Tuning a minibinder against a Pasteurellaceae integrase

The target is an integrase from Pasteurellaceae, possibly a single domain of it: MLKESDLIEDHDYVSKNAKIYKTHLISWRRIFKVNHTQGYITYCEMKWLKNGFKATLKTISIKSFLRWAVADVTPKEAK

The starting binder has 86 residues: GININDSVEELKEKIAKLIKEGDKEGIKEIMKLAVSKIKSAEEAKKFISALLTKAYESRGKEFVDFIETLFNSDVKENPELFKALQ

Predicted starting complex, target first:
Amino acid sequence: MLKESDLIEDHDYVSKNAKIYKTHLISWRRIFKVNHTQGYITYCEMKWLKNGFKATLKTISIKSFLRWAVADVTPKEAK
Amino acid sequence: GININDSVEELKEKIAKLIKEGDKEGIKEIMKLAVSKIKSAEEAKKFISALLTKAYESRGKEFVDFIETLFNSDVKENPELFKALQ
Repeated sequence: MLKESDLIEDHDYVSKNAKIYKTHLISWRRIFKVNHTQGYITYCEMKWLKNGFKATLKTISIKSFLRWAVADVTPKEAK
Repeated sequence: GININDSVEELKEKIAKLIKEGDKEGIKEIMKLAVSKIKSAEEAKKFISALLTKAYESRGKEFVDFIETLFNSDVKENPELFKALQ
């Protein structure tokens, strides 16, 4: 289970219902900013949809983000 | 100018520099070439995620929206990539 210290800027997260590949829908959230003092997180929700790519910027509580997120799926850098 | 032989990674770095400068016309030109070279959904994910992060860091929501719109338009002109992302 993820905790607040697992939330890293420039990292990608998914819920248990997310699909990363194959169907007409691929969805993930990239953290842009974490405000630990005020307890808020700004992320970009990125989705591959039937008719194109969609990016949505949102700010929500860290608690809400943690209820949603199950895994850090940030791509490993190529060497 | 633009070097047609630049890799996707090199083109991404050029776009990131143009984002910091706010040069929307320069970005349009290079984005088309970069997207034409992307061959997989994984490569596309890495590319757009990095650029949207740079757009937000450097210029904020307006540039995030600009990069999203431009990328989406260019992806539709790459039929193999567009299909792979469905």

The site is mostly a set of target strands bearing aromatic and nonpolar side chains (W28, F32, M46, W48, F53, L57), with charged D10, D12 and R30 among them and loops alongside. The binder meets it with helices 3, 4 and 5. All structures and outcomes here are computer predictions, unconfirmed by experiment. Each step mutates the running best, initially the starting design.

Step 1. Problem: Binder helix 3 takes A to E at position 41 and S to A at position 49. A41 has no steady target contact, while S49 hydrogen-bonds to target W28 and packs against R30 and M46. How is the predicted favourability of binding affected? Solution: It goes down sharply, and the variant has no reliable pose. Alanine cannot supply the hydroxyl's hydrogen bond, but the added charge at 41 may share the blame.

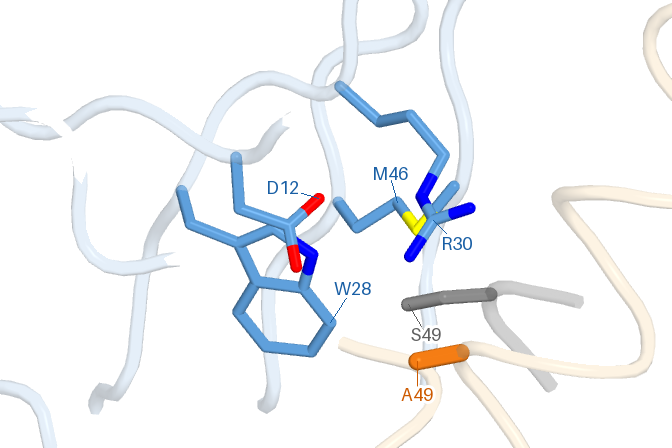
S to A at 49, overlaid on the earlier pose near target W28, R30 and M46, with the old side chain gray, the new one orange and target residues blue. Dashes in these pictures mark polar contacts in a single prediction; the text follows the consensus of the predictions, so the two can differ.

Step 2. Problem: The mutation is T to S at position 53 in helix 3, where the threonine hydrogen-bonds to target R30. Is this variant predicted to bind more strongly than the running best? Solution: No, far more weakly, and its placement is uncertain. Serine keeps the hydroxyl and loses only a methyl group, so the contacts do not explain so large a drop.

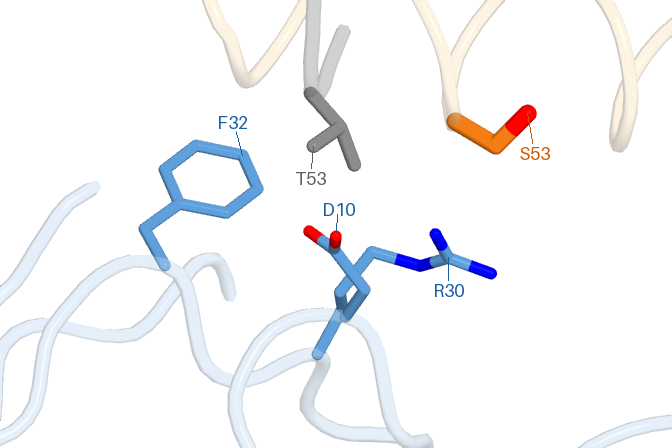
T to S at 53, overlaid on the earlier pose near target D10, R30 and F32.

Step 3. Problem: Helix 3 takes K to Q at position 45 and Y to F at position 56. K45 rests on target W28, and Y56 on target F32 and L57. Is the pair expected to enhance or reduce affinity? Solution: It is expected to reduce it greatly, with no dependable pose. A positive charge and a hydroxyl disappear together, and either loss could matter.

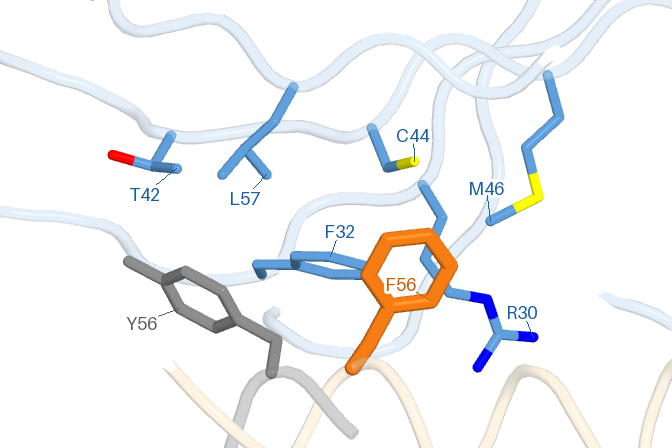
Y to F at 56, overlaid on the earlier pose near target F32, T42 and L57.

Step 4. Problem: Suppose A to D at position 50 were present, in helix 3, where the alanine only grazes target R30. Would the binder be predicted to become poorer? Solution: Yes, much poorer, with no settled position on the target. Pairing with the arginine looks plausible, but aspartate suits helices badly and may be costly to enclose at an interface.

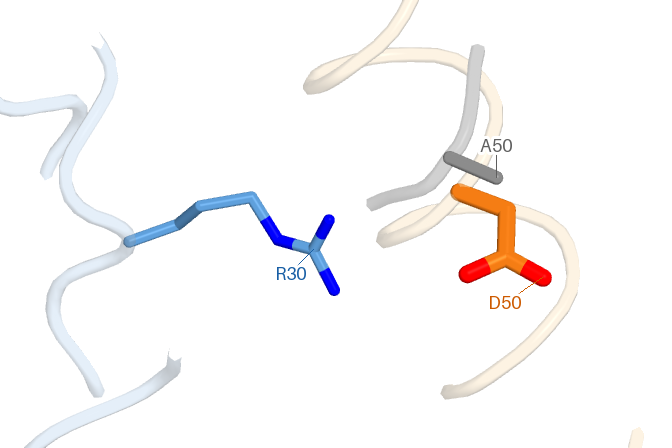
A to D at 50, overlaid on the earlier pose near target R30.

Step 5. Problem: Binder L52 in helix 3 packs against target M46 and F53. How does L to V at position 52 affect the computed favourability of binding? Solution: It falls steeply, and no convincing pose emerges. The shorter, beta-branched valine probably cannot reach across this nonpolar patch, and it is less comfortable in a helix.

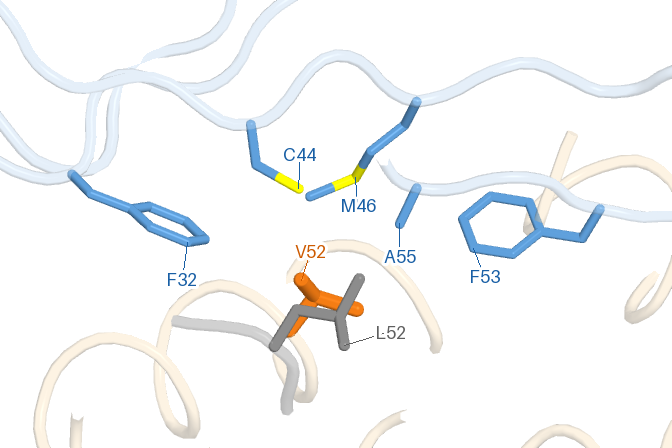
L to V at 52, overlaid on the earlier pose near target M46 and F53.

Step 6. Problem: The mutation is E to N at position 57 in helix 3, where the glutamate lies near the like charge of target D10. Is the variant a stronger predicted binder than the running best? Solution: No, about equivalent, so it is not kept. N57 makes no steady contact and the binder adopts a different pose, which makes any benefit from removing the repulsion hard to judge.

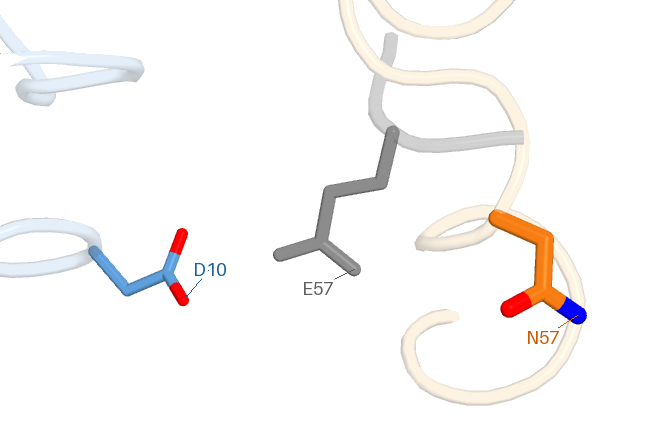
E to N at 57, with target D10.

Step 7. Problem: Binder I48 in helix 3 leans on target F53. Is I to W at position 48 expected to enhance or reduce affinity? Solution: A large reduction is expected, and the complex becomes uncertain. Tryptophan offers more nonpolar surface, but its rigid ring is probably too bulky for the space.

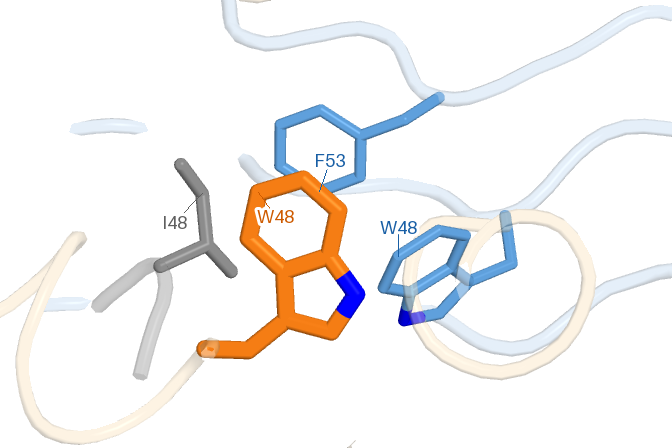
W replacing I at binder position 48, overlaid on the earlier pose near target W48 and F53.

Step 8. Problem: Suppose F to I at position 71 were present, in helix 4, where the phenylalanine packs against target W48 and F53. Would predicted binding be poorer? Solution: Yes, poorer, though by less than with the tryptophan in step 7. No reliable pose is found. Isoleucine remains hydrophobic but likely fits two aromatic neighbours less well than a flat ring.

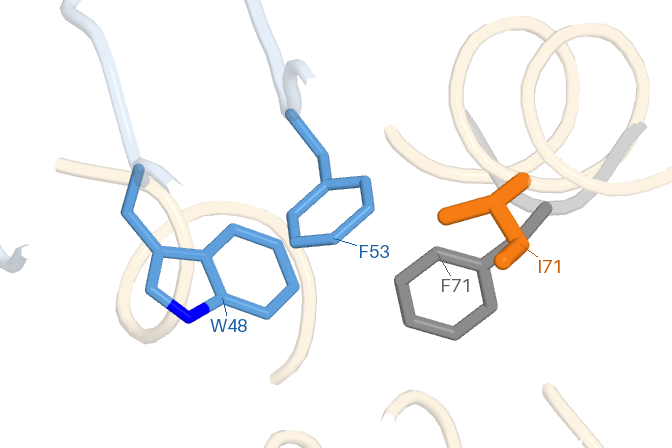
F to I at 71, overlaid on the earlier pose near target W48 and F53.

Step 9. Problem: Binder F82 in helix 5 just brushes target K50 and G52. How does F to L at position 82 affect the modelled favourability of binding? Solution: It drops a long way, and the binder has no clear placement. Such light contacts do not account for the result.

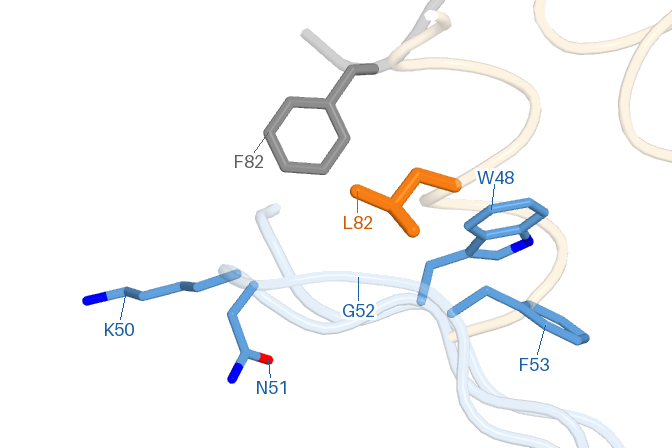
F to L at 82, overlaid on the earlier pose near target K50, N51 and G52.

Step 10. Problem: The mutation is K to P at position 76 in helix 4, where the binder's lysine hydrogen-bonds to the backbone of target N51. Is the variant predicted to be stronger than the running best? Solution: No, much weaker, without a trustworthy pose. Proline cannot donate that bond and, lacking a backbone NH, may also distort the helix.

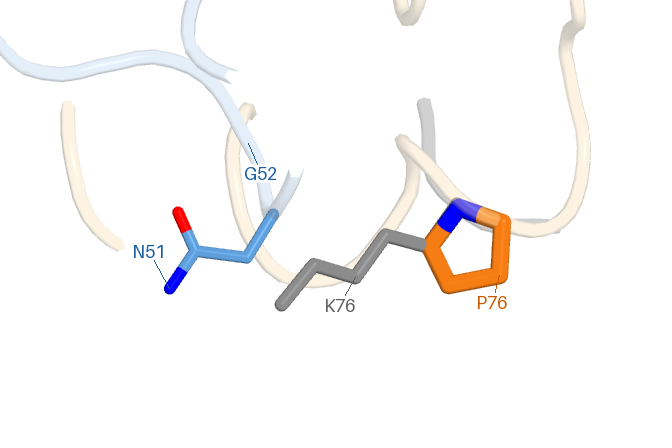
K to P at binder position 76, overlaid on the earlier pose near target N51 and G52.

Step 11. Problem: Q86, the binder's terminal loop residue, lightly touches target K22, L49 and K50. Is Q to Y at position 86 expected to enhance or reduce affinity? Solution: It is expected to reduce it heavily, and the pose is unresolved. The ring might crowd the target's loop, though the contacts offer no clear explanation.

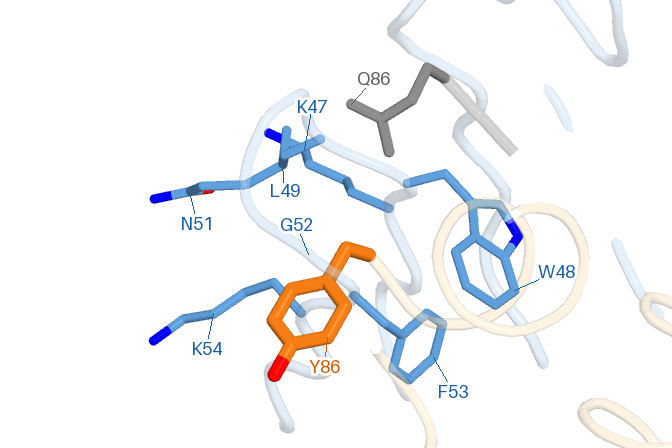
Q to Y at 86, overlaid on the earlier pose near target W48, L49 and N51.

Step 12. Problem: Suppose T to S at position 53 and A to L at position 84 were both present. T53 in helix 3 hydrogen-bonds to target R30, and A84 in helix 5 has no steady target contact. Would the binder be predicted to become poorer? Solution: No, far better, and this becomes the running best. S53 hydrogen-bonds to target D10 and packs against F32, while binder E57 no longer sits close to D10. L84 has no steady target contact either. Since the serine alone fared badly in step 2, leucine may help indirectly, perhaps by steadying the binder's helices, but it is never tested alone. Both mutations carry forward.

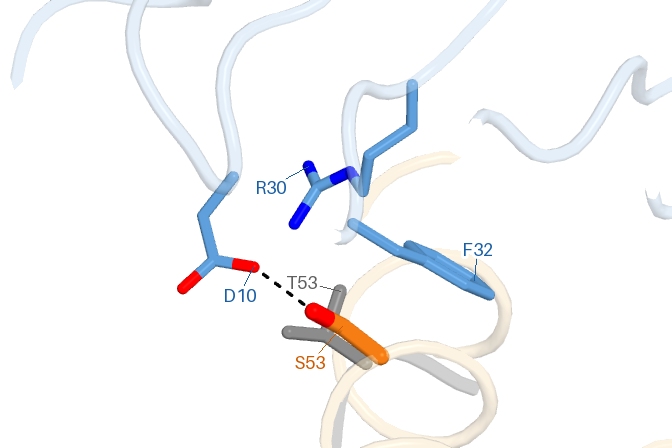
T to S at 53, with target D10, R30 and F32.

Step 13. Problem: Binder S49 in helix 3 still hydrogen-bonds to target W28 and packs against R30 and M46. How does S to N at position 49 affect the predicted favourability of binding? Solution: It goes far down, leaving no dependable pose. Asparagine can hydrogen-bond but is larger. Together with step 1, this suggests a tight spot suited to a small hydroxyl side chain.

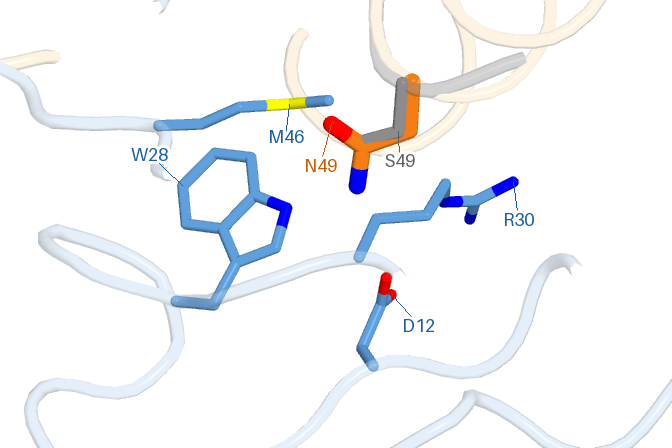
S to N at 49, overlaid on the earlier pose near target W28, R30 and M46.

Step 14. Problem: The mutation is F to K at position 82 in helix 5, where the ring now rests on target N51. Is the variant a stronger predicted binder than the running best? Solution: Yes, stronger, and it is carried forward. K82 has no steady target contact, but binder A41 now packs against target H24, and binder A44 against target W48. Binder K45 loses its contacts with target H24 and L25, and binder K76 its bond to target N51. The gain may come from this reseating. Leucine fared badly here in the starting design, so simply removing the ring is an insufficient explanation.

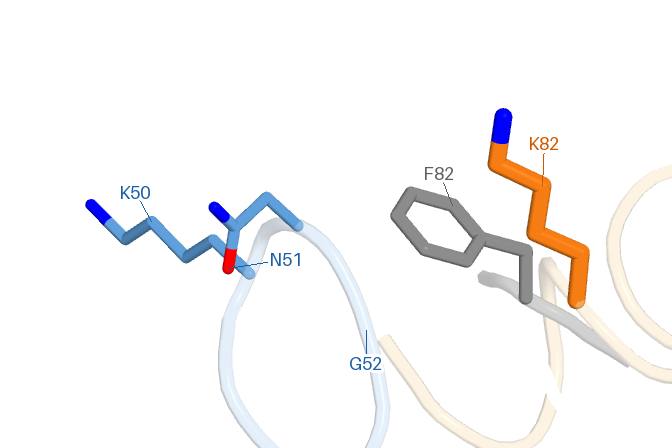
F to K at 82, with target K50, N51 and G52.

Step 15. Problem: Binder E68 in helix 4 packs against target A55 and hydrogen-bonds to its backbone. Is E to T at position 68 expected to enhance or reduce affinity? Solution: It is expected to do neither, and the running best stands. T68 gives up the bond but packs against target F53 and A55. Binder S53 gains a hydrogen bond to target R30, and binder N72 touches target G52. The gains and the loss plausibly cancel.

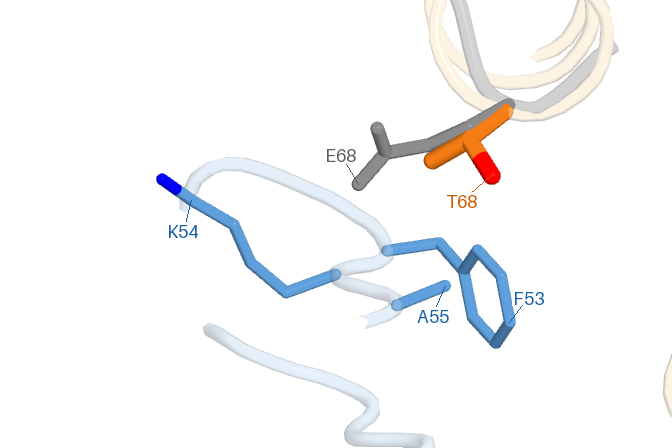
E to T at 68, with target F53, K54 and A55.

Step 16. Problem: Suppose Y to L at position 56 were present, in helix 3, where the tyrosine covers target F32, T42 and L57. Would modelled binding be poorer? Solution: Yes, much poorer, and the placement is unreliable. Leucine probably cannot span this broad patch. Phenylalanine in step 3 also lacks the hydroxyl, which may matter too, though that step includes a second mutation.

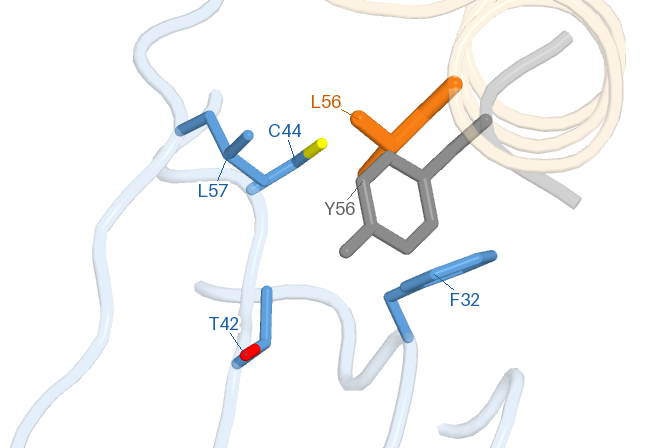
Y to L at 56, with target F32, T42 and L57.

Step 17. Problem: Binder N72 in helix 4 packs against target F53 and hydrogen-bonds to its backbone. How does N to R at position 72 affect the computed favourability of binding? Solution: It goes down markedly. R72 keeps the backbone bond, and binder E68 gains packing on target F53, but the arginine loses its own packing there and sits near positively charged target K54. Repulsion is a likely cost.

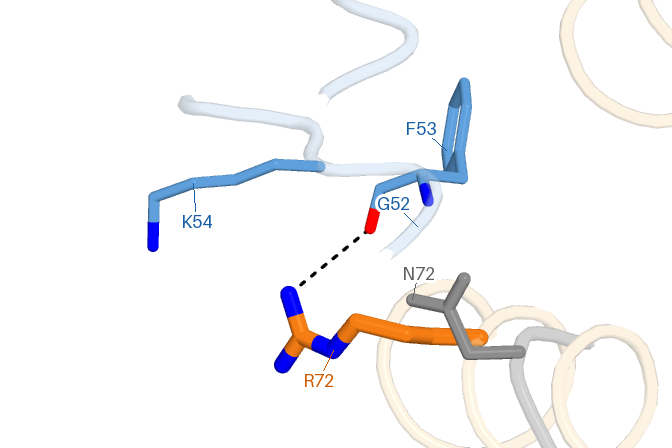
N to R at 72, with target G52, F53 and K54.

Step 18. Problem: The mutations are I to Q at position 48 in helix 3 and L to K at position 85 in helix 5. Both original residues pack against target W48, and I48 also meets target F53. Is the variant predicted to be stronger than the running best? Solution: No, far weaker, with no credible pose. Polar side chains probably suit this aromatic patch poorly, but the two effects cannot be separated.

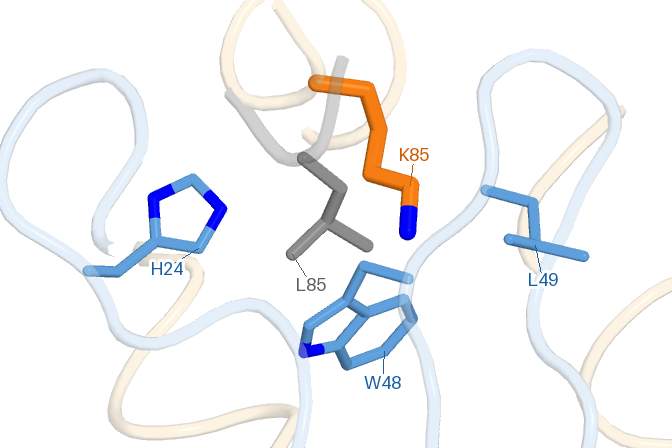
L to K at 85, overlaid on the earlier pose near target H24, W48 and L49.

Step 19. Problem: Binder K45 in helix 3 now forms a salt bridge with target D12 and lies against W28. Is K to R at position 45 expected to enhance or reduce affinity? Solution: It is expected to enhance it, and the mutation is kept. R45 retains both contacts, packs against target P75 and hydrogen-bonds to the backbone of target V73. Binder L85 also gains a backbone hydrogen bond to target H24. Arginine's broad, charged tip probably engages more partners at once than lysine's can.

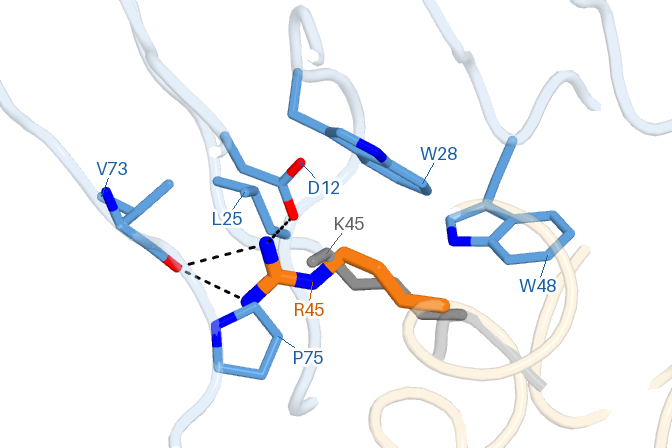
K to R at 45, with target D12, W28, V73 and P75.

The best design overall carries R45, S53, K82 and L84, and is predicted to bind far better than the start: GININDSVEELKEKIAKLIKEGDKEGIKEIMKLAVSKIKSAEEARKFISALLSKAYESRGKEFVDFIETLFNSDVKENPELKKLLQ

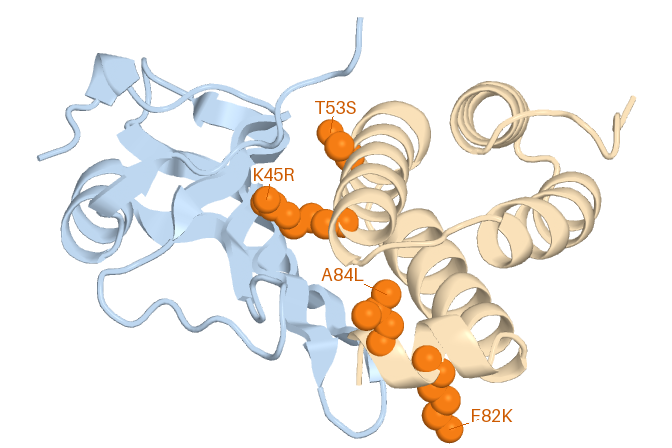
The final complex, with the target pale blue, the binder pale orange and side chains that differ from the start as orange spheres.

The predictions favor a closely fitted nonpolar core against target M46, W48 and F53, supplied by binder I48, L52, F71 and L85, with binder Y56 spanning target F32, T42 and L57. Around it they favor arginine at binder position 45 for target D12 and V73, a small hydroxyl at 49 for target W28, and neutral asparagine at 72 for the backbone of target F53. Serine at 53, reaching target D10, is favored only in the company of L84. Lysine is favored at 82 despite making no steady contact, while 57 and 68 each tolerate the one substitution tried.

The predictions argue against shrinking, enlarging or adding polarity to the core residues, and against positive charge beside target K54, aspartate at binder position 50, proline at 76 and tyrosine at 86.